The target was a DUF4649 family protein from Streptococcus. Its modelled binding site was a mostly helical surface bordered by loops, with a mix of hydrophobic, polar and charged side chains.

Target sequence: MYELHYTDSYKIDRSLTFEQYSDLTRQFLGCLAIPDYLKVTSFTFNGEELGFQGTLGDVYNFISSDSFPKT

Starting nanobody (VHH): EVQLVESGGGLVQPGGSLRLSCAASGFGLIILITGWFRQAPGQEREFVALIIARDGITDYEDSAKGRFTISRDNAKNTVYLQMNSLKPEDTGVYFCAAVASDYENGRAGRYWGQGTQVTVSS

A model of the two together, with the target as the first chain:
């Protein structure tokens, strides 16, 4: 399970959860309905931090990398 | 600027086939993910299929499995959607979408084509 936390434009912490990699790729390809410039505060896989730093816009490259856990 | 151009749409009878193409262009273009969404009138866009450029992993929505095949021409930044056994429910505008980066930004963004109409009707 993937968990992505970000701060919205009203400075409120929000989260998205994805059970499998396909849910993650479908959502990021299609539309998040969330501005790409918003800062990611945490990105975990099965409860462990992936070490991601950046905005929602930077997530596209991260989830496509070879080191990203894909199960 | 990254641009996506869809083609191959048209009118087809139920049970027929169409092959959609999505040609991507851009200066220093790097494609990460390409896929297809469709939108019927009065409906939200719904996921159809995607392909991941680096490893060729594909993903399909449930009703497309066994009927549609997404593929990529590695040499031409072009993705195809082969649609077989078409049903009236498949009618809609098919949009190509891509996660891609270009020479000037270095960071990937999401891009949409203008859509191609697919009509399945007797």
């Amino acid at each position: 399970m993937y968990e992505l936390h970000y701060t919205d434009s009203y400075k409120i912490d929000r989260s998205l959860t994805f059970e499998q990699y396909s849910d993650l790729t479908r959502q990021f390809l299609g539309c998040l309905a969330i501005p790409d410039y918003l800062k990611v505060t945490s990105f975990t896989f099965n409860g462990e931090e992936l070490g991601f730093q950046g905005t929602l816009g930077d997530v596209y490259n991260f989830i496509s990398s070879d080191s990203f856990p894909k199960t | 600027e990254v641009q996506l151009v869809e083609s191959g749409g048209g009118l087809v009878q139920p049970g027929g086939s169409l092959r959609l193409s999505c040609a991507a262009s851009g200066f220093g273009l790097i494609i990460l993910i390409t896929g297809w969404f469709r939108q019927a009138p009065g409906q939200e866009r719904e996921f159809v299929a995607l392909i991941i450029a680096r490893d060729g992993i594909t993903d399909y929505e449930d009703s497309a499995k066994g009927r549609f095949t997404i593929s990529r021409d590695n040499a031409k930044n072009t993705v195809y959607l082969q649609m077989n056994s078409l049903k009236p429910e498949d009618t809609g505008v098919y949009f190509c979408a891509a996660v891609a980066s270009d020479y000037e930004n270095g960071r990937a963004g999401r891009y949409w084509g203008q859509g191609t109409q697919v009509t399945v009707s007797s």

All structures and binding effects were computed rather than measured, and may be mistaken. Residues are numbered sequentially along each chain, not by an antibody scheme, and all mutations were in the binder.

## Variant 1

D55S/I57Y, both in CDR2, increased predicted affinity over the starting design. The start had no reliable binding mode, whereas this variant docked with Y57 against target Y21 and S55 grazing target D66 and K70. An aromatic contact and the removal of an acid near D66 may both have helped. This became the current lead.

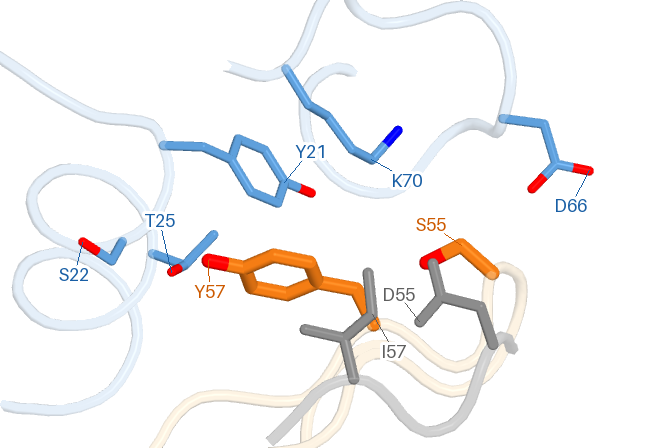
I57Y and D55S near target Y21, D66 and K70, with old side chains gray, new ones orange and target residues blue. Here and below, any dashes link polar atoms that lie close in one sampled model; the description keeps to bonds found in a majority of the models.

## Variant 2

Y57M/A97W decreased predicted affinity sharply. In the current lead, CDR2 Y57 lay against target Y21 and CDR3 A97 against target L29. The variant could not be placed reliably. Tryptophan may have been too large for the space alanine occupied, but its effect was not isolated.

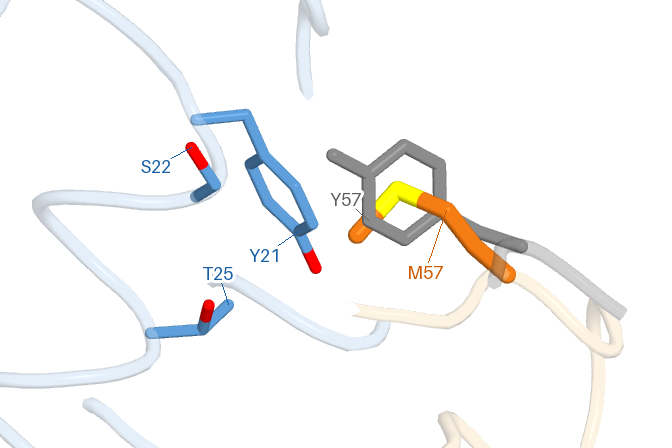
Y57M beside target Y21, S22 and T25.

## Variant 3

With I52L/R54N/R110F, predicted affinity decreased. In CDR2, I52 had rested on target S64, and R54 on target S65 and D66. CDR3 R110 had touched target L29 and hydrogen-bonded to target Y60 and the F28 backbone. Phenylalanine cannot make those bonds, a possible cause, though no dependable complex emerged to confirm it.

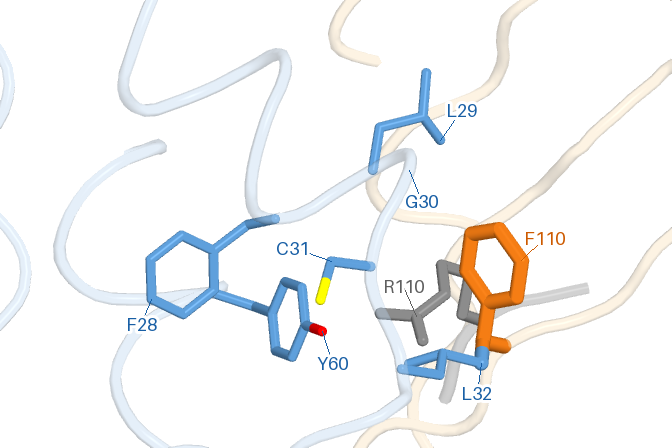
R110F with target F28 through L32 and Y60.

## Variant 4

V99A/A108G shortened two CDR3 side chains and increased predicted affinity. A99 kept valine's contact with target Y60 but no longer reached target L29. G108 traded packing against target Y60 for a backbone-to-backbone hydrogen bond with target G57. Elsewhere, binder I52 gained target Y21, while binder G106 lost a backbone hydrogen bond to target N61. The smaller residues perhaps let the loop settle more favorably. Both were carried into the new lead.

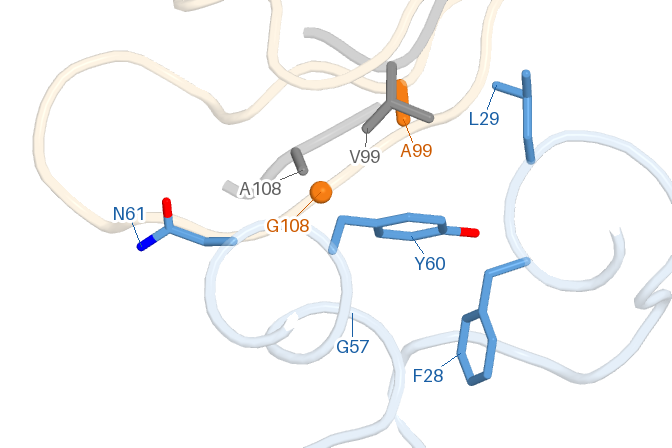
V99A and A108G near target L29, G57, Y60 and N61.

## Variant 5

R54S/Y57I/G108A left predicted affinity about the same, and the current lead was kept. Serine exchanged R54's contacts with target N61 and S65 for a hydrogen bond to the target S64 backbone. Binder positions 57 and 52 left target Y21 for K70 and T25, respectively. A108 retained the bond to target G57 and touched target Y60. The gains may have offset the losses, and Y57 was evidently replaceable here.

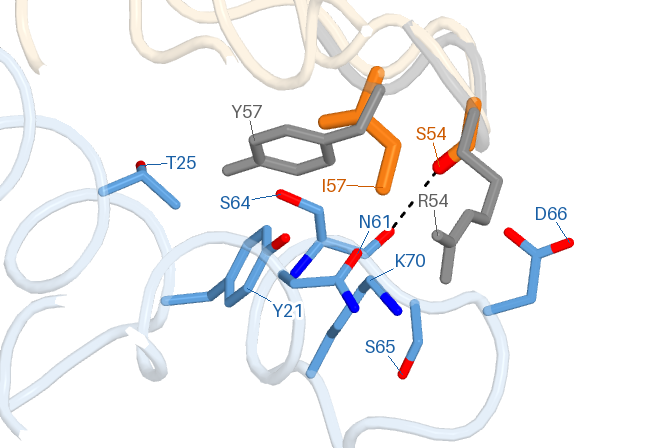
R54S and Y57I near target Y21, N61, S64 and K70.

## Variant 6

Predicted affinity decreased with R54L/D59Y/R107N. Two salt bridges disappeared: CDR2 D59 with target R26, and CDR3 R107 with target D36. Y59 leaned on target S22 instead, N107 found no stable partner, and L54 could not hydrogen-bond to target N61. The backbone bond from binder framework Y60 to target R26 also went. Together, these polar losses plausibly outweighed the new packing.

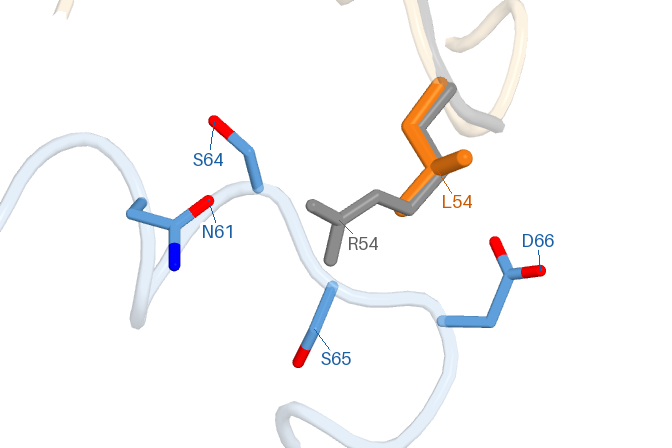
R54L beside target N61, S64, S65 and D66.

## Variant 7

S55F/D59K/R107W produced a large decrease in predicted affinity. No reliable complex was found. The mutations removed the binder's salt-bridge partners for target R26 and D36, and put a bulky ring where S55 had skimmed target D66. Lysine at 59 may also have repelled target R26.

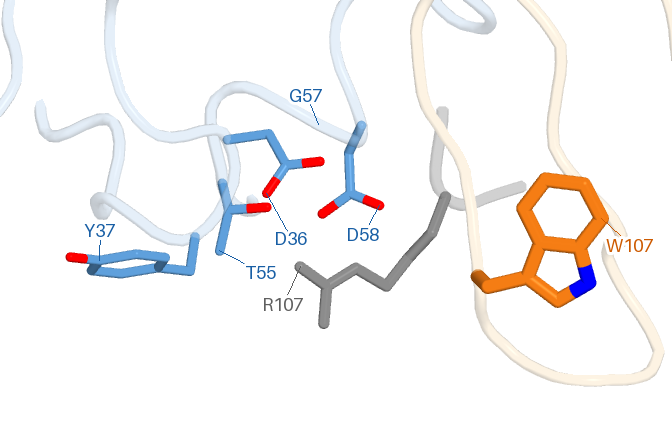
R107W overlaid on the current lead's pose, near target D36, Y37 and D58.

## Variant 8

D59L/A99V/R110M also decreased predicted affinity steeply. The binding mode became uncertain. Leucine could not replace D59's salt bridge to target R26, nor methionine R110's hydrogen bonds to target Y60 and the L32 backbone. Valine at 99 had been compatible with docking earlier, so the two lost charges seemed the likelier causes.

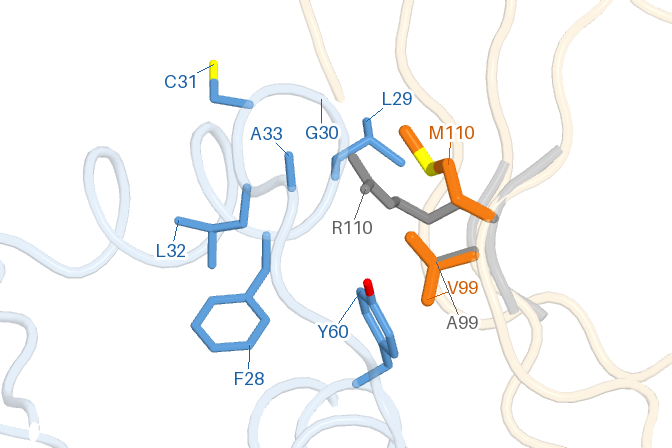
R110M and A99V overlaid on the current lead's pose, near target L29, L32 and Y60.

## Variant 9

For G106R/R110Y, both in CDR3, predicted affinity decreased greatly. Y110 still lay against target L29 and Y60, but hydrogen-bonded to the target C31 backbone in place of L32 and Y60. R106 only brushed target D58. Binder A97 lost target L29 and framework W112 lost target G30, suggesting that the neighboring packing had been unsettled.

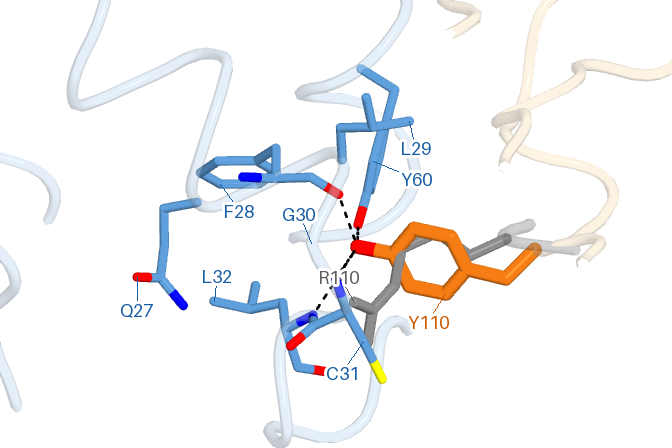
R110Y among target L29, C31, L32 and Y60.

## Variant 10

S101M/Y103L/N105T increased predicted affinity. None of these CDR3 positions had held a stable contact before. Afterwards M101 packed against target N61, while L103 and T105 remained unengaged. Methionine's longer reach was the simplest explanation, although the other mutations could have influenced loop shape. The variant became the current lead.

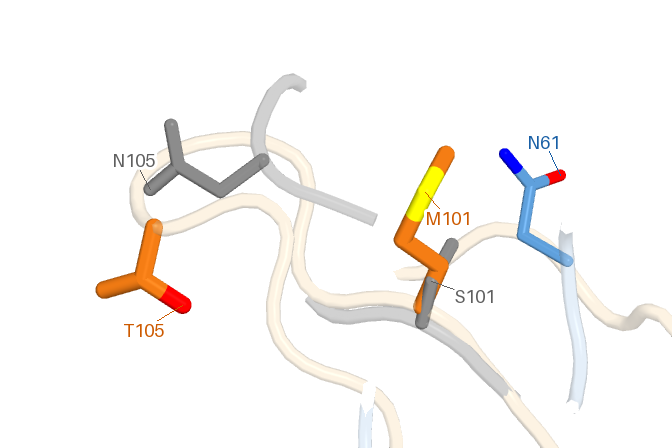
S101M and N105T with target N61.

## Variant 11

T34I/D59Q/M101Q decreased predicted affinity. CDR1 position 34 still only grazed target L29, and Q101 kept the contact with target N61. The clearest change was at 59, where glutamine hydrogen-bonded to target T25 and the S22 backbone but gave up the R26 salt bridge. Binder Y60 again lost its bond to target R26. Neutral hydrogen bonds seemed a poor substitute for the charge pair.

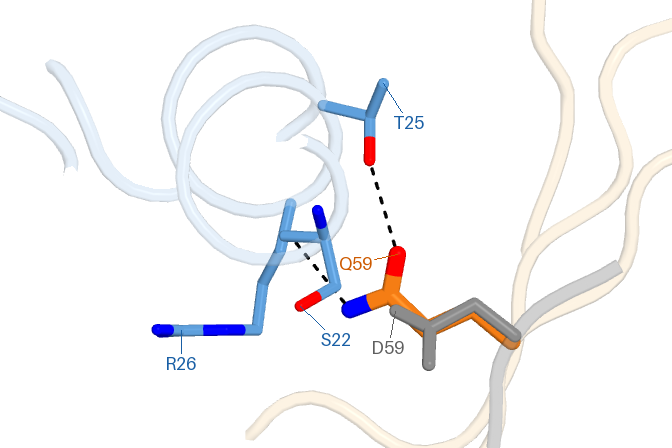
D59Q beside target S22, T25 and R26.

## Variant 12

Restoring three starting residues with S55D/Y57I/G108A decreased predicted affinity. D55 formed a salt bridge with target K70 but sat near the like charge of target D66. I57 lost target Y21, and A108 swapped the bond to target G57 for contact with target Y60. Since variant 5 had tolerated Y57I/G108A, repulsion at 55 was a reasonable suspect, though the backgrounds differed.

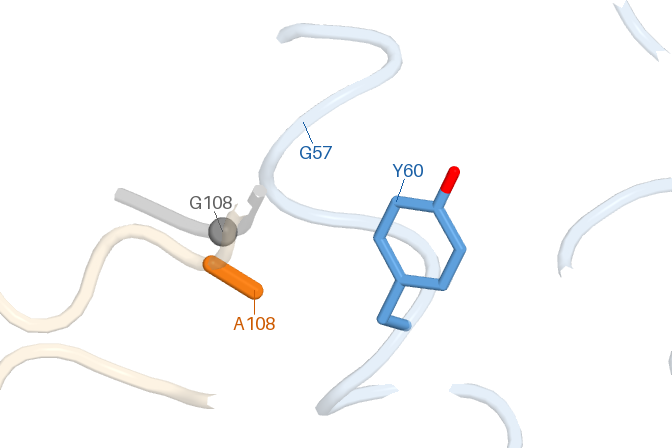
G108A beside target G57 and Y60.

## Variant 13

Predicted affinity was essentially unchanged by I52V/G106Q. The shorter V52 in CDR2 kept target S64 but lost Y21, and Q106 in CDR3, like glycine, scarcely reached target D58. The contact between position 52 and target Y21 appeared dispensable. Neither mutation was retained.

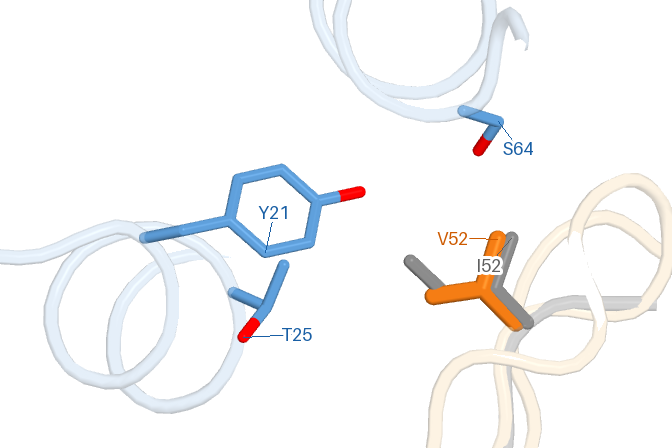
I52V near target Y21, T25 and S64.

## Variant 14

I33F/L50W, in CDR1 and CDR2, decreased predicted affinity sharply. I33 had rested on target L29, whereas F33 reached T25, Y60, I63 and S64. W50 kept target T25 and L29, added Y21 and a hydrogen bond to T25, and lost R26. The broader contacts did not explain the decline, though two large rings may have crowded an area suited to aliphatic side chains.

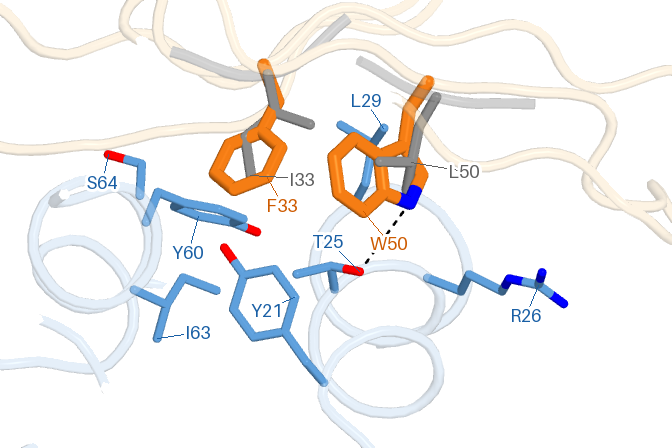
I33F and L50W among target Y21, T25, R26, L29 and Y60.

## Variant 15

A large decrease in predicted affinity followed I52P/D59Y. P52 lost target S64 and only skimmed Y21, while Y59 again replaced the salt bridge to target R26 with packing against S22. Binder I33 and L50 both lost target L29, and binder Y60 its bond to target R26. Proline may have distorted CDR2, compounding the missing charge.

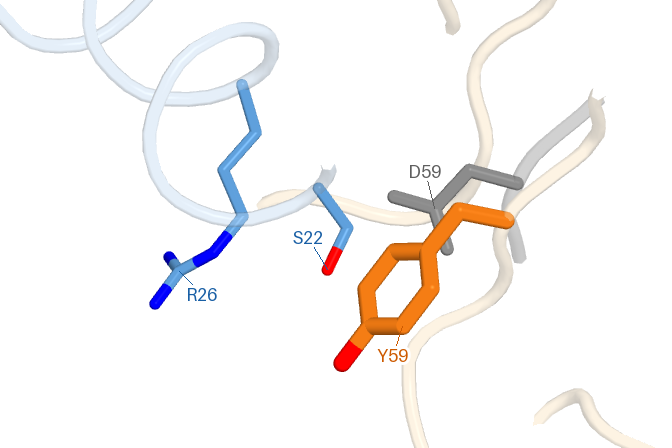
D59Y beside target S22 and R26.

## Variant 16

A98V/G108Y made no appreciable difference to predicted affinity. Position 98 stayed at the fringe of target L29. Y108 gave up the backbone bond to target G57 but spread across G57, D58 and N61, while binder M101 lost target N61. The new packing may have compensated, so glycine was not essential at 108. The current lead stood.

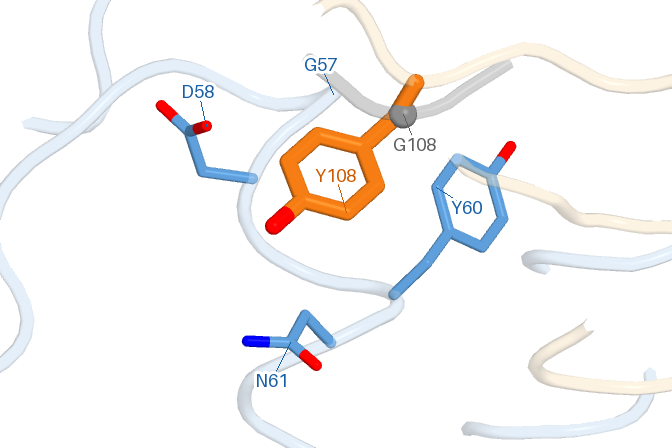
G108Y near target G57, D58, Y60 and N61.

## Variant 17

I33T/R107Y decreased predicted affinity substantially. T33 still touched target L29. R107 had only marginal contact with target Y37, G57 and D58 in this lead, and Y107 held none steadily. These small contact changes did not account for the result; a more polar residue beside target L29, or lost positive charge near acidic target residues, might have contributed.

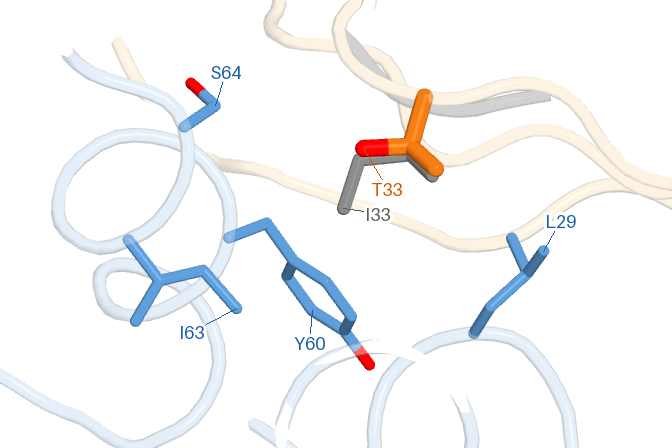
I33T near target L29, Y60, I63 and S64.

## Variant 18

With G108H/R110V, predicted affinity decreased. H108 packed against target G57 and D58 without the backbone bond, and binder M101 lost target N61. V110 touched target Y60 but lacked arginine's hydrogen bonds and its contact with target L29. Because variant 16 had tolerated a ring at 108, R110V was the more likely cause.

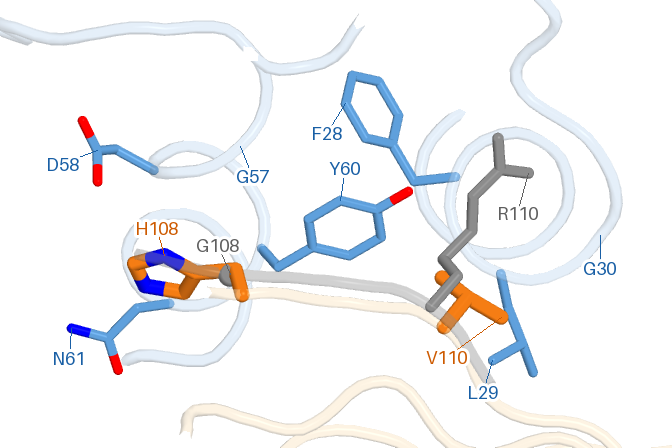
R110V and G108H near target L29, G57, D58 and Y60.

## Final design

The best design was variant 10, carrying D55S/I57Y/V99A/S101M/Y103L/N105T/A108G. Its predicted affinity was far higher than the start's, and its interface was modelled with moderate confidence.

Final sequence: EVQLVESGGGLVQPGGSLRLSCAASGFGLIILITGWFRQAPGQEREFVALIIARSGYTDYEDSAKGRFTISRDNAKNTVYLQMNSLKPEDTGVYFCAAAAMDLETGRGGRYWGQGTQVTVSS

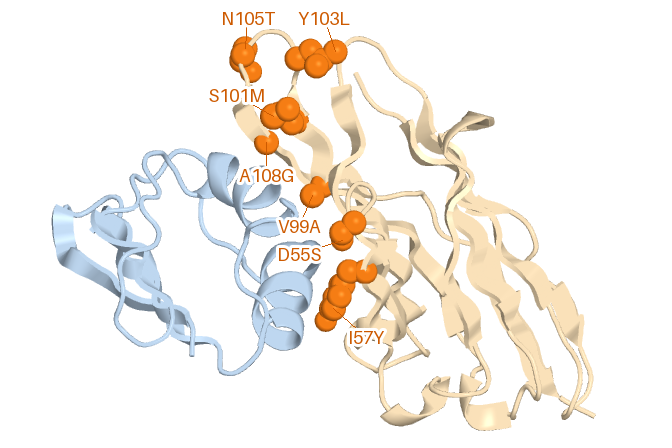
The final complex, with the target pale blue, the binder pale orange and side chains that differ from the start as orange spheres.

The predictions favored hydrophobic packing around target L29, supplied by binder I33, L50, A97 and framework F37, together with two charged anchors. An acid at binder 59 paired with target R26. Arginine at binder 110 lay against target L29 and Y60 while hydrogen-bonding to target Y60 and the L32 backbone. Every variant that replaced either anchor had lower predicted affinity, although each carried other mutations too.

Around this center, the favored combination had a small neutral residue at 55 near target D66, tyrosine at 57 against target Y21, alanine at 99 against target Y60, methionine at 101 reaching target N61, and glycine at 108 bonded to target G57. Positions 52, 54, 57, 106 and 108 accepted alternatives in some combinations. The predictions argued against removing either anchor's charge and, more tentatively, against large aromatics at 33, 50 or 97, proline at 52, an acid at 55, and replacing arginine at 107.